# Shaping a minibinder against a thiopeptide biosynthesis domain

An arginine projects from a helix of the target, a thiopeptide-type bacteriocin biosynthesis domain-containing protein. In the starting complex, a 91-residue helical minibinder surrounded it with an aromatic ring, an acidic side chain and an arginine of its own. All structures here were predicted, and every outcome rests on scoring those models rather than on measurement.

Target sequence: MLSYLAAALPANTSAAARLIALQCALRMNRSRQVQLPKGLLRSMRLDTHRPWHELQQARWLHLLPERTANEAAAELLDVTLLEQAPARPDRRCAAQWALRASSRARANGALPQLASLYLAAHTSAEEGTGHSEADTMARACGTDPATLPHVLMSLAATGLLRSWRACQDSGDLHWTWRDDDELGMRTAPPEPPPGN

Starting binder: RDEFFYVVLNVRLLADYAEKTQNSLKLNKERKKYMKETRKYLKELFKEVDEFRSKLFINDGYSEKEWEEFLKKVKELQKKILETLEKIKKA

The two are predicted to dock like this:
Amino acid sequence: MLSYLAAALPANTSAAARLIALQCALRMNRSRQVQLPKGLLRSMRLDTHRPWHELQQARWLHLLPERTANEAAAELLDVTLLEQAPARPDRRCAAQWALRASSRARANGALPQLASLYLAAHTSAEEGTGHSEADTMARACGTDPATLPHVLMSLAATGLLRSWRACQDSGDLHWTWRDDDELGMRTAPPEPPPGN
Amino acid sequence: RDEFFYVVLNVRLLADYAEKTQNSLKLNKERKKYMKETRKYLKELFKEVDEFRSKLFINDGYSEKEWEEFLKKVKELQKKILETLEKIKKA
């Protein structure tokens, strides 16, 4: 989903809007309609109107009348979403995984949350290491490549990364993940029971 | 509009394929050269998509001629990317 959102949303779309879009795409029904609990948005510190305005101006979603005061409702306008998205049980697991993978960065803001999620998705479960082209990560996070070192330092300070470096020749980023439990959670979404 | 979403889907699939191809192969001098070319073409491809998106949703539309020119540029870049990826595999 992150690579989809990197391509489907305007390059200047904020990290907050991308986090909301990810939850929308993972929680939508067969009609591409979604209801997000406002308590969820508050816990992510994404309970402002601006990210929804960004997504509506990009014509990625249209806000729907709220059936309850406790939920935000929208229709996702990209007709290709259901073709790209995993089956609904897998999407529910991925939505919960995304919240856990970004949870330690919640106090640091939307960009660290989204970067934490990107790093977790691109970390090898066996080695606990990852790498990514800086331009690719910057686009997925809705930021400039020049901002990424500050974000990675912030995540290292919170204990998510053991280490990281930038390759001067290629601009590639390399990192070592510290918390193997989060990697296990990411690599263990609903795999078939033993015997499949 | 729906057609544009399908163009974006194909661009994403190509970008994913390029990443998998580059990550699955041992690096050598020739492969690094073609990797740089592939990344350059992908960057140009995303730039073309972004510029057209602004015409589609922000600048109140586009002509059929502009759509056809956009598709031509996208197809040319996709072809170049696939060609550099084949050179990476053969190196």

That arginine, target Arg139, faced binder helix 2, while binder helix 1 ran past target Ser3 to Ala8 and Leu77 to Gln84. Each trial mutated the binder, starting from the best design so far, and was judged against that design.

## The binder's N-terminus and the patch around target Ala7

Trial 1 made Arg1→Val at the binder's first residue, which had no stable contact with the target. The result was a large predicted loss. The variant could not be placed reliably on the target, which the contacts do not explain.

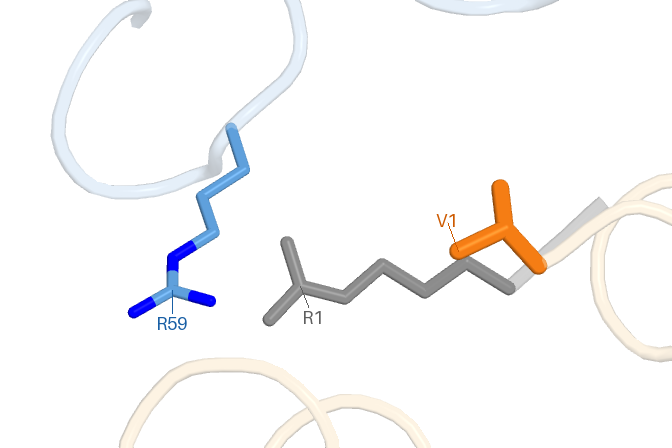
Arg1→Val is overlaid on the earlier pose near target Arg59, with the old side chain gray, the new one orange and the target's residues blue. Throughout, dashed lines are the polar contacts of just the one model drawn; the description keeps to bonds found in a majority of the models.

In trial 2, Arg53→Lys changed a helix 2 residue that hydrogen-bonded to the backbone of target Ala7 and Ala8, rested on Pro10 and lay near the like charge of Arg139. This variant scored far below the start, and its binding position was uncertain. Lysine keeps the charge, so what mattered was probably arginine's reach and its broad array of hydrogen-bond donors.

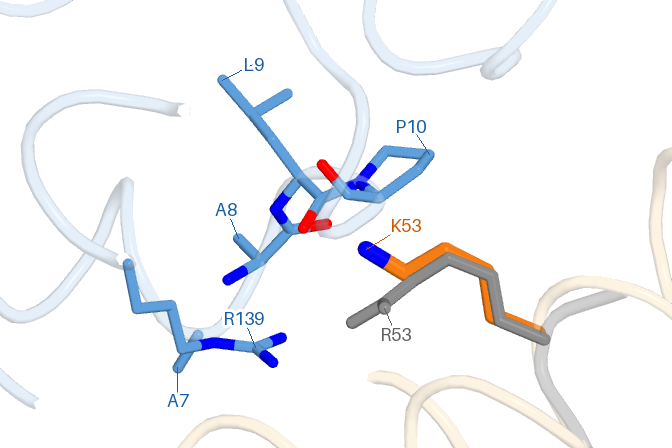
Arg53→Lys is overlaid on the earlier pose beside target Ala7, Ala8, Pro10 and Arg139.

Trial 3 combined Val8→Gln/Asp16→Tyr/Phe57→Tyr. The valine sat against target Ala7 and Ala8, the aspartate grazed Ser3, and the phenylalanine lay on Arg59. Predicted binding was much weaker, and no dependable complex emerged. A polar glutamine may suit the small alanine patch poorly, but any of the three mutations could be responsible.

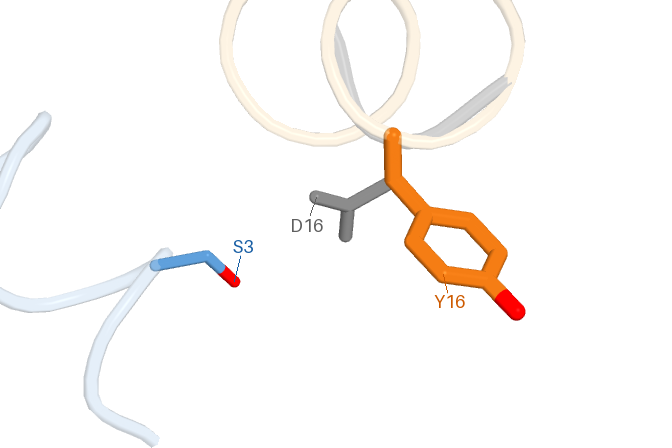
Asp16→Tyr is overlaid on the earlier pose next to target Ser3.

## The helices facing target Glu83 and Glu133

Trial 4 introduced Leu9→Lys in helix 1, where leucine leaned on target Thr80 and Gln84. It brought a large predicted gain and became the best design so far. The lysine kept contact with target Gln84 and formed a salt bridge with Glu83, which probably explains the gain: its hydrocarbon stem can pack while its tip pairs with an acid. Nearby, binder Arg12 traded packing on target Ser3 for a hydrogen bond, and binder Val8 lost touch with target Ala8.

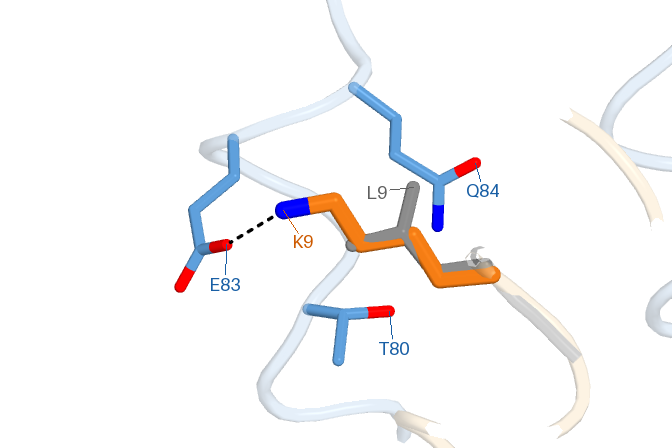
Leu9→Lys is shown with target Thr80, Glu83 and Gln84.

Trial 5 paired Phe5→Gln/Leu42→Lys. The helix 1 phenylalanine covered target Leu77 and Asp78, whereas the helix 2 leucine had no regular partner. Predicted binding improved, and both mutations were carried forward. Binder Gln5 hydrogen-bonded to the backbone of target Leu77 and Val79 while still touching Asp78. Binder Lys42 made a salt bridge to target Glu133 and a hydrogen bond to Thr136, and binder Asn23 settled against target His131. Both new side chains plausibly satisfied polar groups that hydrophobic ones could not, though their shares are unknown.

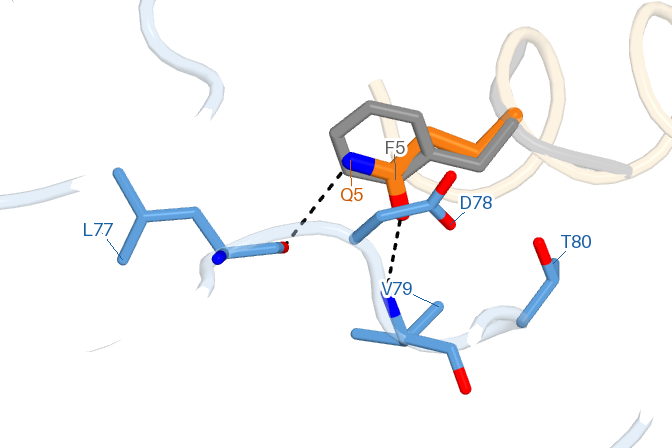
Phe5→Gln is shown with target Leu77, Asp78, Val79 and Thr80.

In trial 6, Val8→Leu/Arg39→Asn/Asp50→Gln altered the valine on target Ala7, the arginine salt-bridged to target Glu133 and Asp172, and the aspartate paired with target Arg139. The variant was far inferior by the score and had no trustworthy placement. Neutralizing the charged pairs is a likely cause, although the larger leucine may also have crowded the interface.

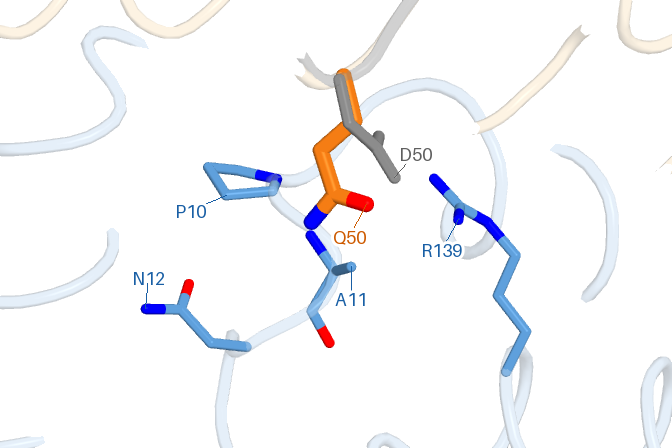
Asp50→Gln is overlaid on the earlier pose near target Pro10, Ala11 and Arg139.

## The edge at target Arg59 and Val79

Trial 7 made Arg1→Met/Phe57→Ile/Asp60→Gly. In the best design so far, the arginine lay against the similarly charged target Arg59, the phenylalanine touched target Ala58 and Arg59, and the loop aspartate made no lasting contact. The combination scored above that design and replaced it. Binder Ile57 kept the contact with target Ala58 and gained a backbone hydrogen bond to Arg59, which the new methionine and glycine only brushed. Binder Tyr6 also gained packing against target Glu83. Relief of charge repulsion may have helped, but no mutation was tested alone.

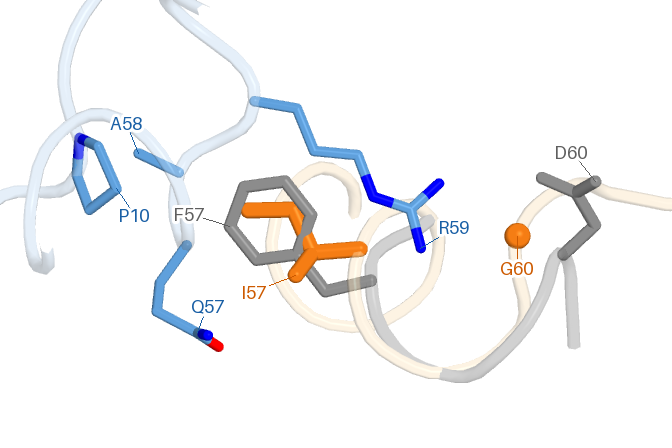
Phe57→Ile/Asp60→Gly is shown with target Gln57, Ala58 and Arg59.

Trial 8 tested Asp2→His at the start of helix 1, against target Val79. Predicted binding was essentially unchanged, so the aspartate stayed. Histidine touched the same valine, suggesting that this contact does not depend on a negative charge.

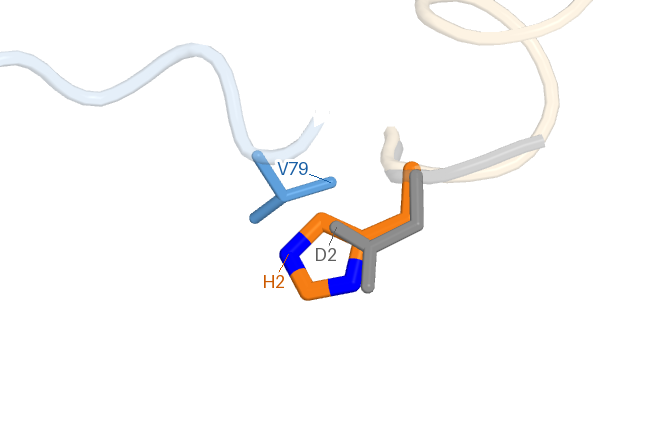
Asp2→His is shown beside target Val79.

## Along helix 1 and across to helix 2

Trial 9 brought together Tyr6→Lys/Arg12→Phe/Lys36→Leu. The tyrosine lay on target Thr80 and Glu83, hydrogen-bonding to the latter. The arginine stretched over target Ser3, Tyr4 and Ala7 and hydrogen-bonded to Gln84, while the lysine skimmed target Asp169. Predicted binding was reduced. Binder Lys6 scarcely reached target Thr80, and binder Phe12 touched target Ser3, Tyr4 and Gln84 without a hydrogen bond. The new leucine had no stable partner. Binder Lys9 slipped off target Gln84, though binder Val8 regained target Ala8. Losing the tyrosine's packing and hydrogen bond is a plausible, unproven cause.

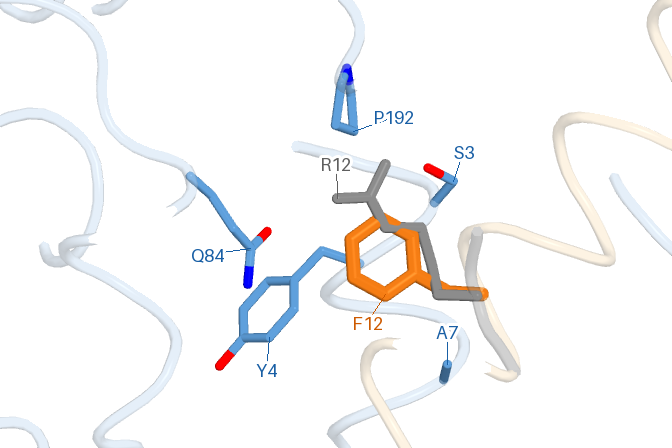
Arg12→Phe is shown with target Ser3, Tyr4, Ala7 and Gln84.

In trial 10, Lys20→Tyr replaced a helix 1 residue that just reached target Gly195. The variant scored about level with the best design so far and was not kept. The tyrosine found no consistent contact, as might be expected at the rim of an interface.

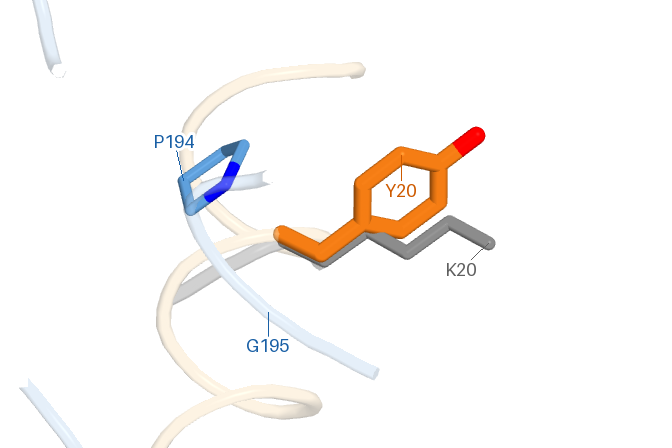
Lys20→Tyr is shown near target Pro194 and Gly195.

Trial 11 applied Lys9→Asn/Lys20→His/Arg53→Ile. Binder Lys9 bridged to target Glu83 and touched Thr80 and Gln84, and binder Lys20 grazed target Gly195. The arginine bonded to the backbone of target Ala7 and rested on Pro10. A large predicted loss followed. The asparagine retained only target Gln84, the isoleucine retained only Pro10, and the histidine made no steady contact. Binder Ile57 also lost its bond to target Arg59, while binder Val8 picked up target Ala8. Given the earlier single mutations, positions 9 and 53 are likelier causes than position 20.

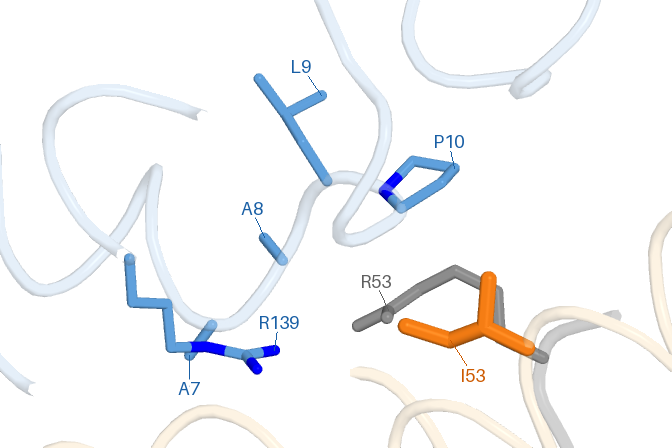
Arg53→Ile is shown with target Ala7, Ala8, Pro10 and Arg139.

Trial 12 made Arg12→Lys/Glu19→Trp/Ile57→Asn. The arginine spanned target Ser3, Tyr4 and Ala7 and bonded to Gln84, the glutamate brushed Thr136, and the isoleucine met Ala58 and Arg59. There was no clear predicted gain or loss, and the mutations were left behind. The lysine preserved the packing but not the hydrogen bond, and binder Asp16 lost a bond to target Ser3. The tryptophan spread over target His131, Ser132 and Asn196, while the asparagine lay against target Arg59 and kept the backbone bond. New packing may have offset the missing hydrogen bonds.

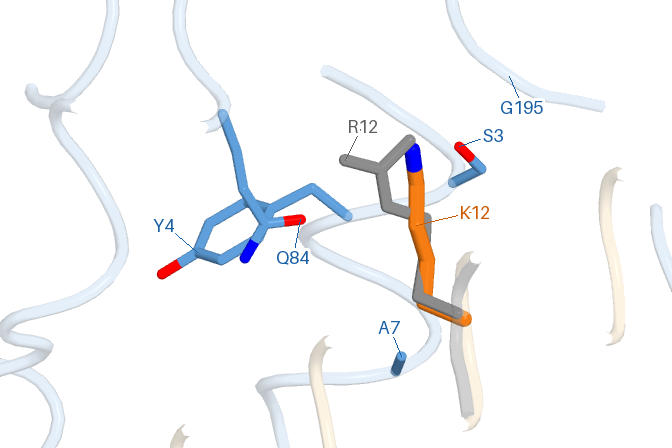
Arg12→Lys is shown with target Ser3, Tyr4, Ala7 and Gln84.

With Asp2→Glu, trial 13 lengthened the acid resting on target Val79. Predicted binding stayed about the same, and aspartate was retained. Glutamate made the same contact, so its extra reach apparently added little.

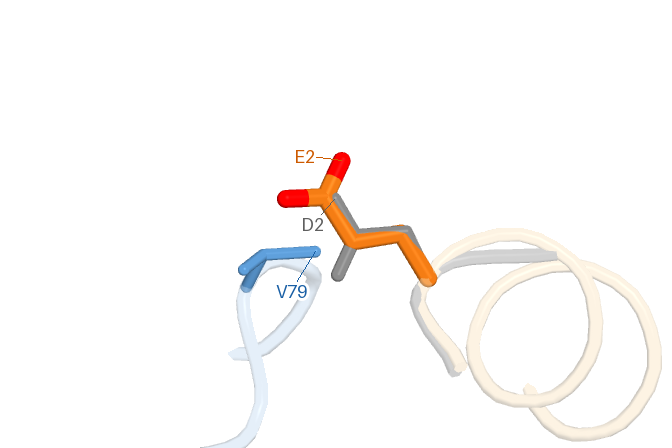
Asp2→Glu is shown beside target Val79.

Trial 14 combined Lys9→Leu/Arg39→Asn, changing the lysine paired with target Glu83 and the arginine paired with target Glu133 and Asp172. It scored far below the best design so far. The leucine still lay on target Thr80 and Gln84, and the asparagine touched and hydrogen-bonded to Glu133, but neither formed a salt bridge. Trial 4 had already favored lysine over leucine at position 9, so that reversal probably explains much of the loss. The separate cost at position 39 is unknown.

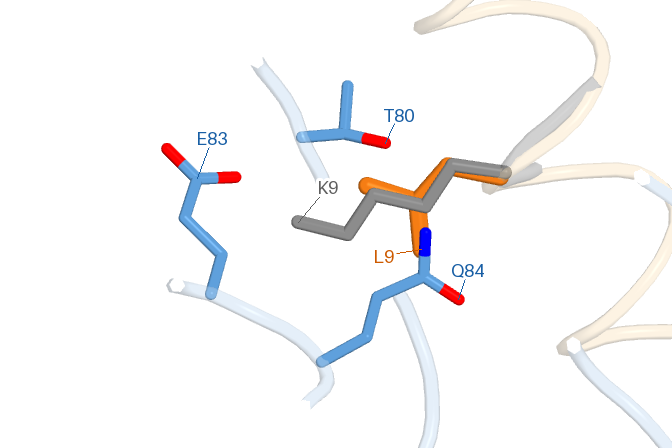
Lys9→Leu is shown with target Thr80, Glu83 and Gln84.

Trial 15 tested Ala18→Val/Lys20→Arg/Val74→Ala. The lysine skimmed target Gly195, while neither the helix 1 alanine nor the helix 3 valine had a stable target contact. Predicted binding was effectively unchanged, and the set was not adopted. The arginine only grazed target Pro194 and the other two remained without partners, which likely accounts for the lack of effect.

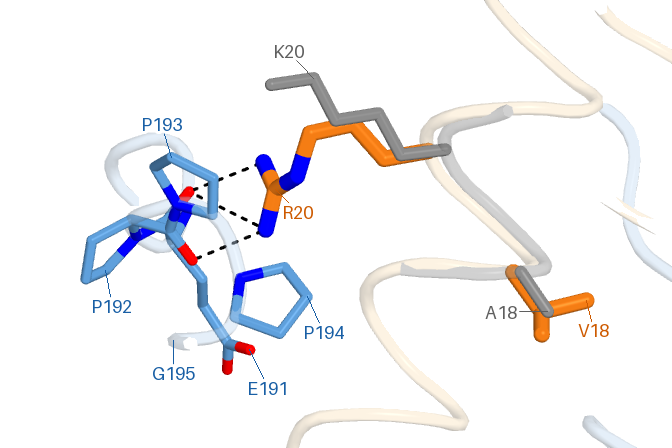
Ala18→Val/Lys20→Arg is shown near target Glu191 through Gly195.

In trial 16, Gln5→Asn/Arg12→Tyr/Lys32→Leu replaced the glutamine bonded to the backbone of target Leu77 and Val79, the arginine lying across target Ser3, Tyr4 and Ala7, and a helix 2 lysine salt-bridged to target Asp169. The variant was neither clearly superior nor inferior by the score and was not carried forward. The shorter asparagine touched target Asp78 but lost the backbone bonds. The tyrosine lay on target Ser3, Tyr4 and Gln84, preserving the arginine's hydrogen bond to Gln84, and the leucine met target Asp169 and Ser170. Binder Val8 gained target Ala8, while binder Lys9 lost target Gln84. Added packing may have balanced the lost polar contacts.

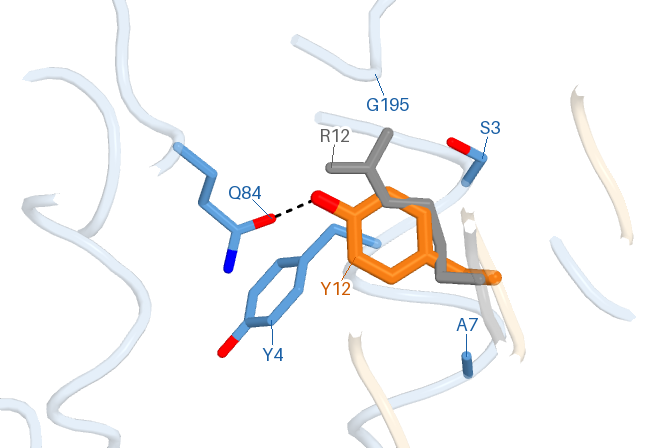
Arg12→Tyr is shown with target Ser3, Tyr4, Ala7 and Gln84.

## The whole interface

The best design overall came from trial 7 and carried Arg1→Met/Phe5→Gln/Leu9→Lys/Leu42→Lys/Phe57→Ile/Asp60→Gly. Its predicted binding was much stronger than that of the start, and its interface was modelled with confidence.

Final binder: MDEFQYVVKNVRLLADYAEKTQNSLKLNKERKKYMKETRKYKKELFKEVDEFRSKLIINGGYSEKEWEEFLKKVKELQKKILETLEKIKKA

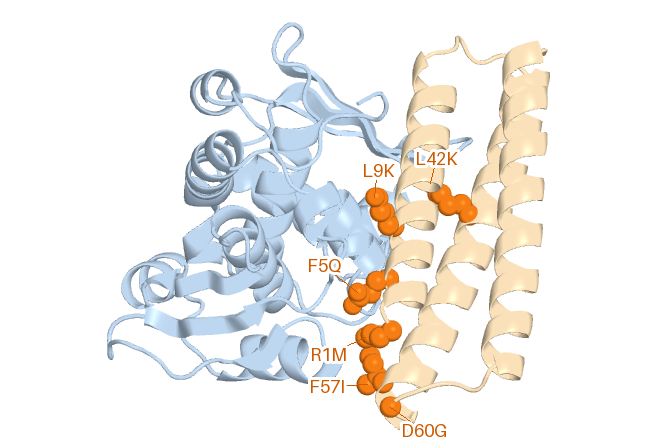
The final complex is shown with the target pale blue, the binder pale orange and the side chains that differ from the start as orange spheres.

The predictions favor a binder that answers this target's charges and exposed backbone with long polar side chains. The clearest evidence supports lysine at binder position 9, facing target Glu83, and arginine at 53, reaching the backbone of target Ala7. Combined mutations also support glutamine at 5, tyrosine at 6, basic residues at 39 and 42 near target Glu133, and aspartate at 50 opposite target Arg139. The favored design placed a compact valine at 8, isoleucine at 57, and phenylalanine at 46, which packed against target Ala7 and Arg139 but was never varied.

Binder positions 2 and 20 appear permissive, and position 12 accepted lysine or tyrosine alongside other changes. The predictions argue against replacing the salt-bridging residues at 9, 39 and 50 with neutral ones, shortening the arginine at 53 even to lysine, placing valine at 1 and, less certainly, enlarging the side chain at 8.